User: A loop proline, right beside a tryptophan, marks this site on a Rieske [2Fe-2S] domain-containing protein from the Terrabacteria group. The binder is a nanobody.

Target sequence: MGKHIIGPVGQFSDGTVKIVDLEGKSVGIVCTGGKFYALRNLCPHQGGPACGGIFPTLKAAIQANGRIVEYNDYEEPVVSCPWHGWEFDVKTGECLADRTRRIAVYDATIENDSVIVTIP

Starting nanobody: QVQLVESGGGLVRTGGSLRLSCAASGSILSGLVTKWYRQAPGLQREWIATILPTGRTAYASSVEGRFTGSRENEETVYLYLNNLEPEDTAVYYCEVLVGEEQESYWGQGTQVTVSS

A model of the two together, with the target as the first chain:
């Protein structure tokens, strides 16, 4: 288990996920909000790719007139599995719909303008 | 082998609208992740939208509120471009991800030109 050099920061487009194989594990490298995250690309539901895309968390707010409106929280990004739409917090790996489930989160850092992922 | 074709580009005036299409030759897109990118002259390719087969969509901040991705049938994914500005001038590309390994396939692009 060790450090893996994924590539230069400039090869990643904000809002995207790159899928890589690290030590036999499918890992989604998430680039969003100027930051990098690494998550296991294996959905606990039926084994699909957990990191199908990056999305803000959808939240609800109550307006002054009492109406409920939905809004996007870009400070809490998630990845979503394209098979059945399960969503996982990119910072914690926690499934939003079922707090008893999560996907693995790995350390992702930037060293010398390269993205580094550490698999324990 | 999946071959993608983007279409629907063209010349429009500021404030105009276009509908871009992404379709696969000999295949359908209904179960696949589709992403849209654009590349303006002299700039790097920029991600602008993701459309999941579940209907979930996400947009870059530069286009949010003006662009809408839609999966209206099994063969084609659309990108509706509204309130276009000259800064939206670019070649627009779609990318689809196929299979559990999410292998990436790209189209050749469609030109969008917005005049003042």
């Amino acid at each position: 288990m060790g450090k893996h050099i994924i590539g230069p920061v400039g090869q990643f487009s904000d809002g995207t996920v790159k899928i890589v194989d690290l030590e036999g594990k499918s890992v989604g490298i998430v680039c969003t909000g100027g930051k990098f995250y690494a998550l296991r690309n294996l959905c606990p539901h039926q084994g699909g790719p957990a990191c199908g895309g990056i999305f803000p968390t959808l939240k609800a707010a109550i307006q002054a007139n009492g109406r409920i409106v939905e809004y996007n929280d870009y400070e809490e990004p998630v990845v979503s599995c394209p098979w059945h739409g399960w969503e996982f917090d990119v910072k914690t790996g926690e499934c939003l719909a079922d707090r008893t489930r999560r996907i693995a989160v790995y350390d992702a850092t930037i060293e010398n303008d390269s993205v580094i992922v550490t698999i324990p | 082998q999946v071959q993608l074709v983007e279409s629907g580009g063209g010349l429009v005036r500021t404030g105009g609208s276009l509908r871009l299409s992404c379709a696969a030759s000999g295949s359908i897109l209904s179960g696949l992740v589709t992403k849209w990118y654009r590349q303006a002259p002299g700039l790097q390719r920029e991600w602008i939208a993701t459309i999941l087969p579940t209907g979930r969509t996400a947009y870059a901040s530069s286009v949010e509120g003006r662009f809408t991705g839609s999966r209206e049938n099994e063969e084609t994914v659309y990108l509706y471009l509204n309130n276009l500005e000259p800064e939206d001038t670019a070649v627009y590309y779609c990318e689809v991800l196929v299979g559990e390994e999410q292998e990436s396939y790209w189209g050749q692009g469609t030109q969008v030109t917005v005049s003042s």

How do they meet?

Model: Structures and outcomes here are all computed, with changes in binding judged from a model's predictions rather than measured. Numbering runs sequentially along each chain, without antibody conventions.

The proline is target Pro82, touched by the nanobody's CDR1 and CDR2 loops. CDR2 also covers target Phe55, CDR3 reaches target Ile19, Pro49 and Trp83, and the framework meets target Ser13, Gly15, Thr16 and Tyr74.

User: What does Leu52→Ile + Ala58→Val + Glu100→Tyr do to the nanobody? In CDR2, Leu52 touches target Gly52, Phe55, Ser80 and Pro82, and Ala58 touches Phe55. In CDR3, Glu100 rests on target Trp83.

Model: Computed binding goes down sharply, and no reliable pose emerges. Isoleucine and valine branch close to the backbone and might crowd the Phe55 area, but these substitutions cannot be judged separately here.

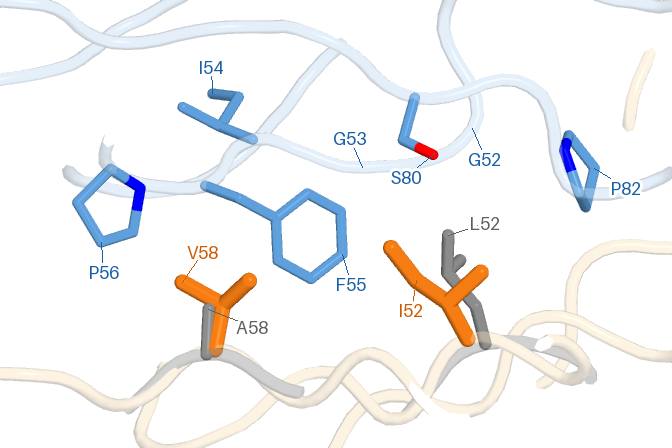
Leu52→Ile and Ala58→Val overlaid on the earlier pose near target Phe55 and Pro82, with old side chains gray, new ones orange and target residues blue. Throughout, dashed lines are the polar contacts of just the one model drawn; the text goes by what most predictions agree on, which may be fewer bonds.

User: What about Ala58→Tyr, replacing the methyl group against target Phe55?

Model: Predicted binding goes down steeply, leaving the nanobody's placement uncertain. Aromatic rings can stack well, but this spot probably lacks room for another.

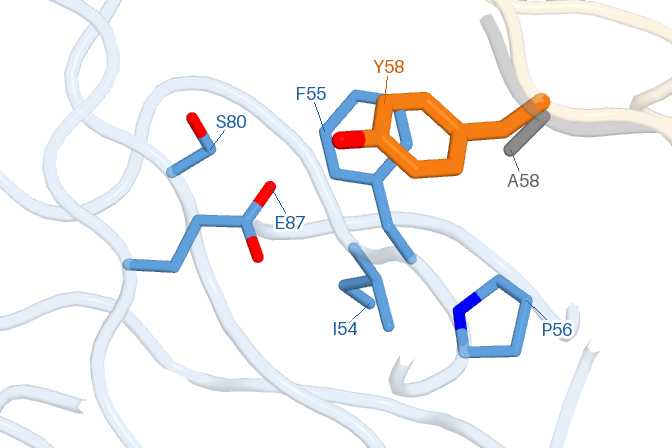
Ala58→Tyr overlaid on the earlier pose near target Ile54 and Phe55.

User: And Ala58→Ile, at the same contact with target Phe55?

Model: Again computed binding goes far down, with no dependable pose. Isoleucine suits phenylalanine chemically, so its early branching may be the obstacle.

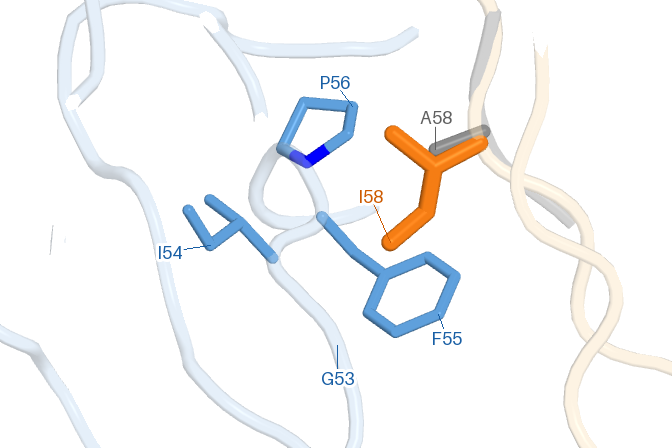
Ala58→Ile overlaid on the earlier pose near target Phe55 and Pro56.

User: How does Thr54→Tyr + Thr57→Val + Ala58→Tyr fare in CDR2? Thr54 lies against target Pro82, while Thr57 grazes Phe55 and Ala58 rests on it.

Model: Computed binding goes down heavily, and the complex is poorly defined. Ala58→Tyr does that alone, so little can be learned about the other substitutions.

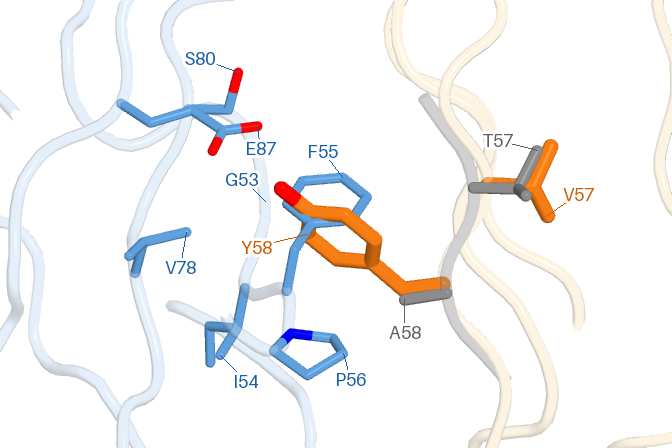
Ala58→Tyr and Thr57→Val overlaid on the earlier pose near target Phe55 and Pro56.

User: What if Thr54→Ser alone alters the contact with target Pro82?

Model: Predicted binding goes down by a wide margin, without a trustworthy pose. Serine keeps the hydroxyl but lacks the methyl, which may press on the proline or steady CDR2. The contacts do not explain so large a drop.

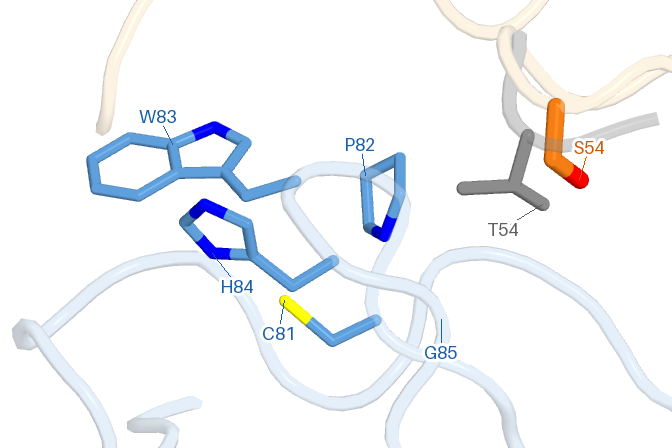
Thr54→Ser near target Pro82, His84 and Gly85.

User: Consider Pro53→Leu + Ala58→Pro + Gln102→Leu. The original residues touch target Pro82, Phe55, and the Ile19 and Pro49 patch, respectively.

Model: No convincing complex forms, and computed binding goes down sharply. Moving prolines could reshape the CDR2 backbone, though no single substitution can be blamed.

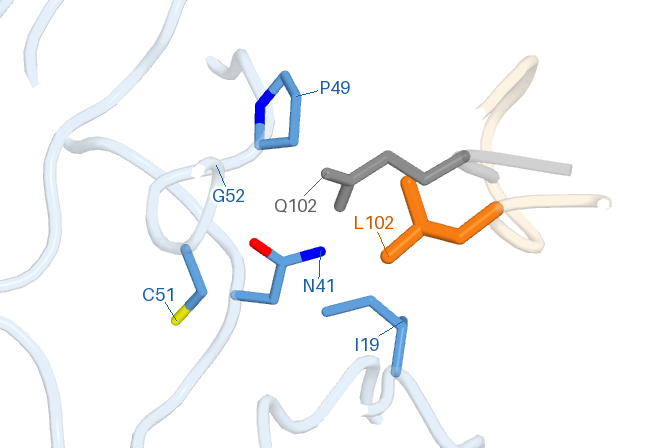
Gln102→Leu overlaid on the earlier pose near target Ile19 and Pro49.

User: What happens with Ala58→Trp, where alanine meets target Phe55?

Model: Computed binding goes far down, and the pose is unresolved. As with tyrosine, the ring system is probably too bulky.

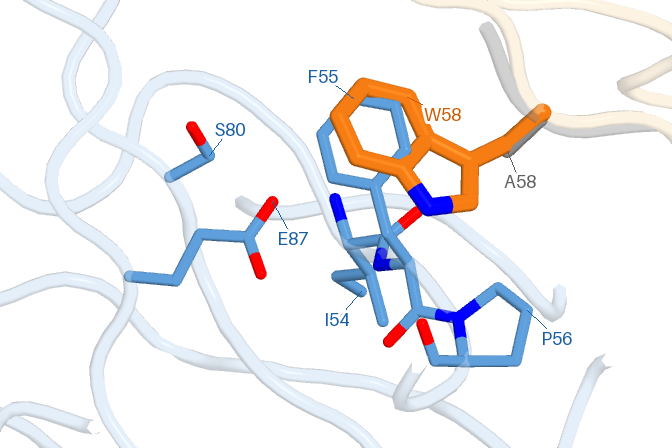
Ala58→Trp overlaid on the earlier pose near target Ile54 and Phe55.

User: And Arg56→Phe in CDR2? The arginine lies along target Phe55, hydrogen-bonds to the Pro56 backbone and forms a salt bridge with Glu87.

Model: Predicted binding goes down steeply, with no credible placement. Phenylalanine offers a nonpolar surface but can make neither polar interaction, which likely accounts for the loss.

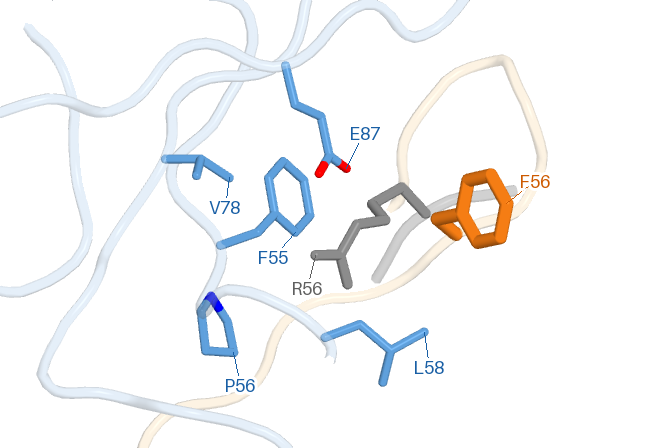
Arg56→Phe overlaid on the earlier pose near target Phe55, Pro56 and Glu87.

User: What does Glu100→Leu do where the glutamate leans on target Trp83?

Model: Computed binding stays about level, so the starting sequence remains the working design. Leucine also rests on Trp83, suggesting that this contact uses the side chain's carbons and has little need for charge.

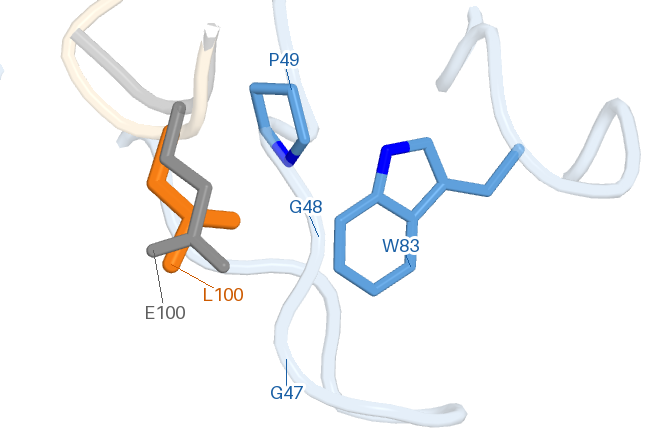
Glu100→Leu near target Pro49 and Trp83.

User: How about Arg56→Pro, replacing the residue that engages target Phe55, Pro56 and Glu87?

Model: A large change: computed binding goes down, and no pose is reliable. Proline lacks arginine's reach, charge and hydrogen-bond donors, and may also bend the loop.

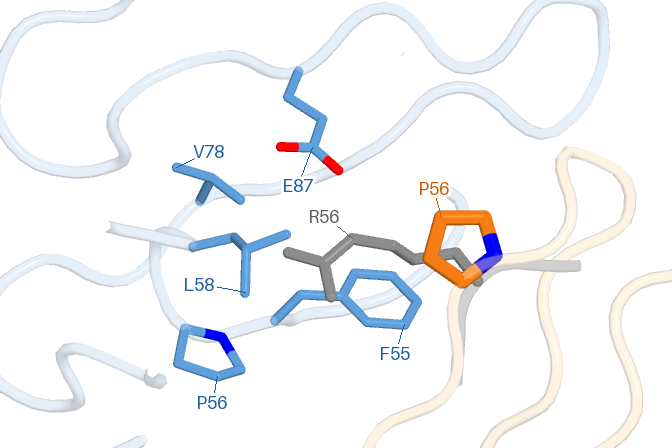
Arg56→Pro overlaid on the earlier pose near target Phe55, Pro56 and Glu87.

User: What happens with Ala58→Asn, where alanine touches target Phe55?

Model: Computed binding goes up, and this variant becomes the working design. Asn58 keeps the Phe55 contact and adds a hydrogen bond to the backbone of target Ile54. Compact and unbranched at its first carbon, it apparently fits where isoleucine and the rings do not, and reaches a polar partner that alanine cannot use.

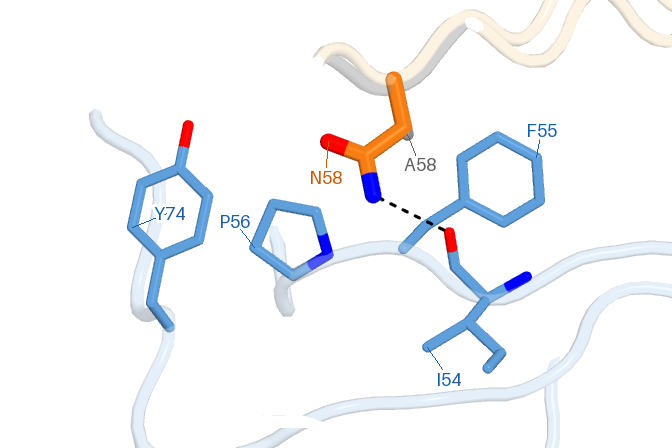
Ala58→Asn near target Ile54 and Phe55.

User: On that design, what about Arg56→Lys? Arginine still contacts target Phe55, the Pro56 backbone and Glu87.

Model: Predicted binding goes down, so arginine stays. Lysine retains the Phe55 contact and Glu87 salt bridge but loses the Pro56 hydrogen bond. Elsewhere, binder Leu52 leaves target Ser80, and binder Glu100 leaves target Trp83. Charge probably explains why the drop is milder than with phenylalanine or proline, while arginine's broad guanidinium group can serve both polar partners.

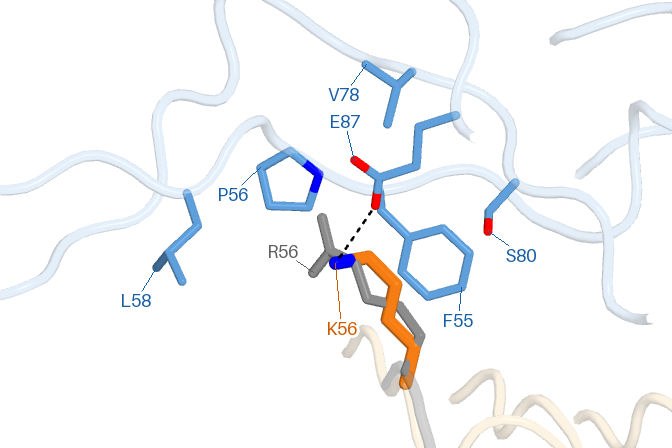
Arg56→Lys near target Phe55, Pro56 and Glu87.

User: And Gln102→Leu by itself? In the working design, this CDR3 glutamine touches target Ile19 and Pro49 and hydrogen-bonds to the Cys51 backbone.

Model: Computed binding goes up, and Leu102 joins Asn58 in the working design. Leucine gives up the hydrogen bond but stays against Ile19 and Pro49, a nonpolar patch that likely prefers a hydrocarbon. Binder Trp47 also regains a backbone hydrogen bond to target Ser13, while binder Leu52 slips off Ser80. The earlier loss in a variant containing Leu102 therefore probably comes from its proline substitutions.

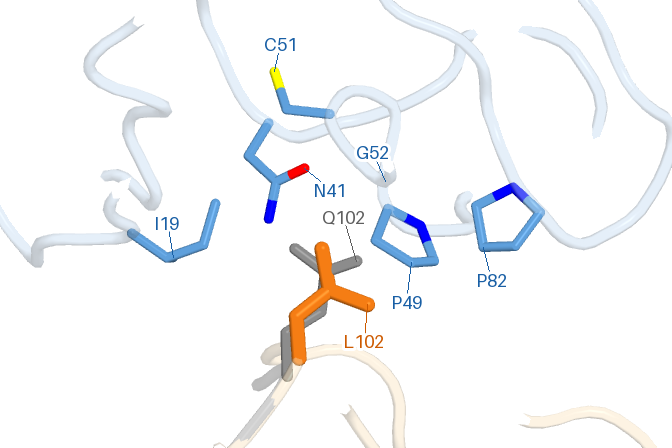
Gln102→Leu near target Ile19, Pro49 and Cys51.

User: What comes of Leu52→Phe + Pro53→Ser + Thr57→Ser? Leu52 now contacts target Phe55 and Pro82, Pro53 sits on Pro82, and Thr57 brushes Phe55.

Model: Computed binding goes down drastically, with no settled pose. The larger ring may crowd the target, or losing proline may loosen CDR2, but this variant cannot distinguish those causes.

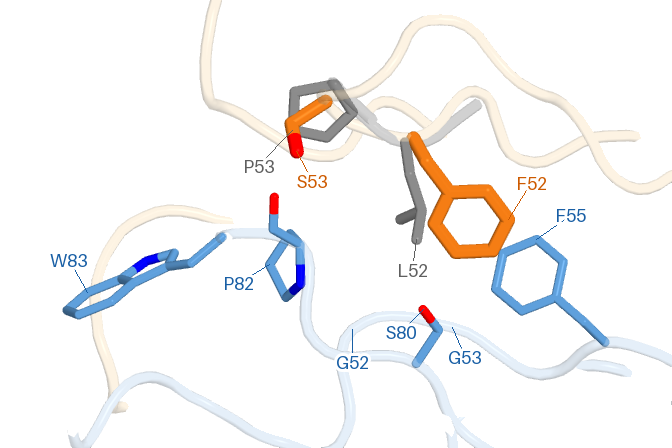
Leu52→Phe and Pro53→Ser overlaid on the earlier pose near target Phe55 and Pro82.

User: What about Val33→Ala in CDR1, where valine presses on target Pro82?

Model: Predicted binding goes down, and valine is kept. Alanine only skims target Gly52 and Pro82. Although binder Leu52 recovers its contact with Ser80, the shorter side chain probably leaves a gap beside the proline.

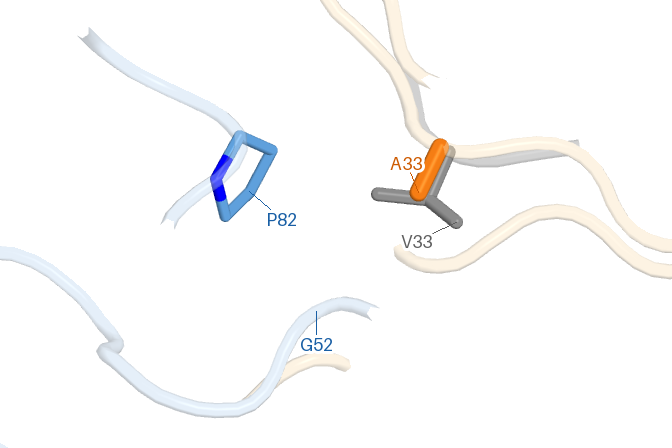
Val33→Ala near target Gly52 and Pro82.

User: How does Ile28→Thr + Leu29→Ser + Glu101→Tyr fare? The two CDR1 residues have no consistent target contact, and Glu101 in CDR3 just grazes target Ile19.

Model: Computed binding goes up, and all three enter the working design. Thr28 and Ser29 make no lasting contact either, while Tyr101 only brushes target Ile19, Ser26 and Asn41. These contacts offer no clear explanation, and no substitution can yet take the credit.

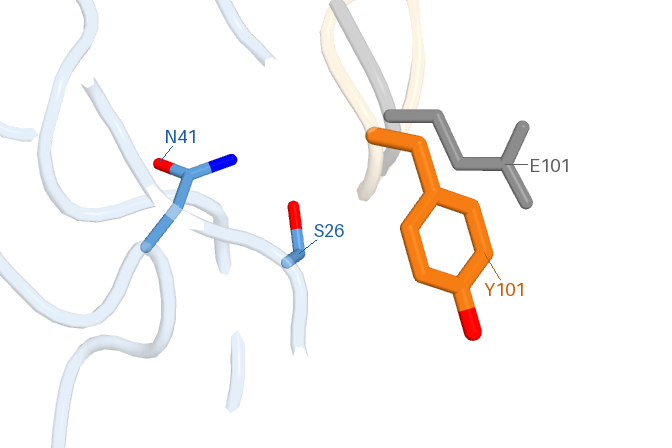
Glu101→Tyr near target Ser26 and Asn41.

User: And Leu52→Ile alone? In this working design, the leucine spans target Phe55, Ser80 and Pro82.

Model: With isoleucine, computed binding goes down, so leucine remains. Ile52 holds Phe55 but loses Ser80 and Pro82, and new contacts from binder Thr54 to target His84 and Gly85 do not compensate. The side chains are equal in size, so leucine's later branch point likely provides the useful reach.

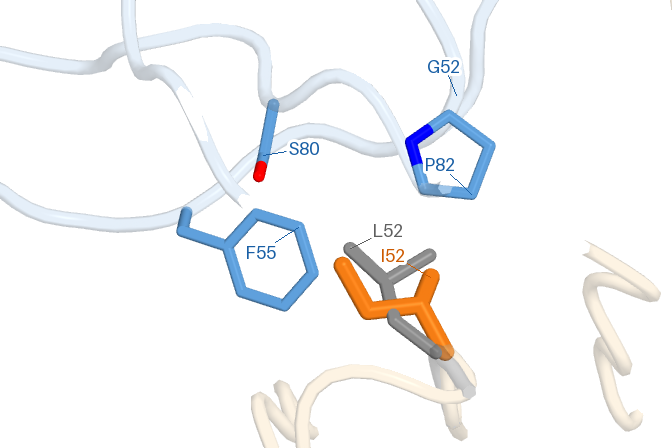
Leu52→Ile near target Phe55, Ser80 and Pro82.

User: What does the reversal Tyr101→Glu do, given tyrosine's light contact with target Ile19, Ser26 and Asn41?

Model: Computed binding is essentially unchanged, and the working design keeps tyrosine. Glutamate grazes only Ile19. The earlier gain thus seems to owe more to Thr28, Ser29 or both, perhaps through the shape of CDR1.

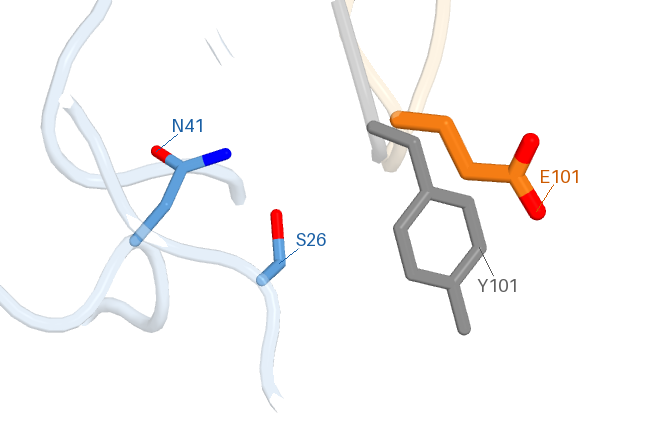
Tyr101→Glu near target Ser26 and Asn41.

User: Which design is best overall?

Model: The one carrying Ile28→Thr + Leu29→Ser + Ala58→Asn + Glu101→Tyr + Gln102→Leu. Its predicted binding is far above the start's, and its interface is modelled with confidence.

Final nanobody: QVQLVESGGGLVRTGGSLRLSCAASGSTSSGLVTKWYRQAPGLQREWIATILPTGRTNYASSVEGRFTGSRENEETVYLYLNNLEPEDTAVYYCEVLVGEYLESYWGQGTQVTVSS

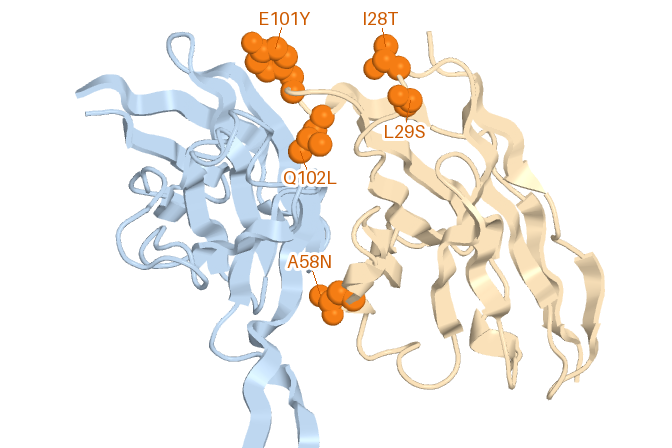
The whole final complex, with the target pale blue, the nanobody pale orange and side chains that differ from the start as orange spheres.

User: So what does this target want from a binder?

Model: The predictions favor a close fit around target Pro82 and Phe55. Binder Val33, Pro53 and Thr54 surround the proline, and Leu52 bridges it to the phenylalanine, though Pro53 is never varied alone. Beside Phe55, they favor polar groups that reach the target's backbone: compact Asn58 for Ile54, and Arg56 for Pro56, with its charge paired to Glu87.

In CDR3, nonpolar Leu102 suits target Ile19 and Pro49, while binder positions 100 and 101 tolerate the alternatives tried singly. Small polar residues at binder positions 28 and 29 appear helpful as a pair. The framework adds support, untested by substitution: Tyr37 and Trp47 sit around target Thr16, Gln44 hydrogen-bonds to the target Gly10 backbone, and Glu64 to target Tyr74.

For predicted binding, the changes to avoid in the binder are aromatic rings or early branching at 58, isoleucine at 52, shortening Val33 or Thr54, and replacing Arg56, even with another positive residue.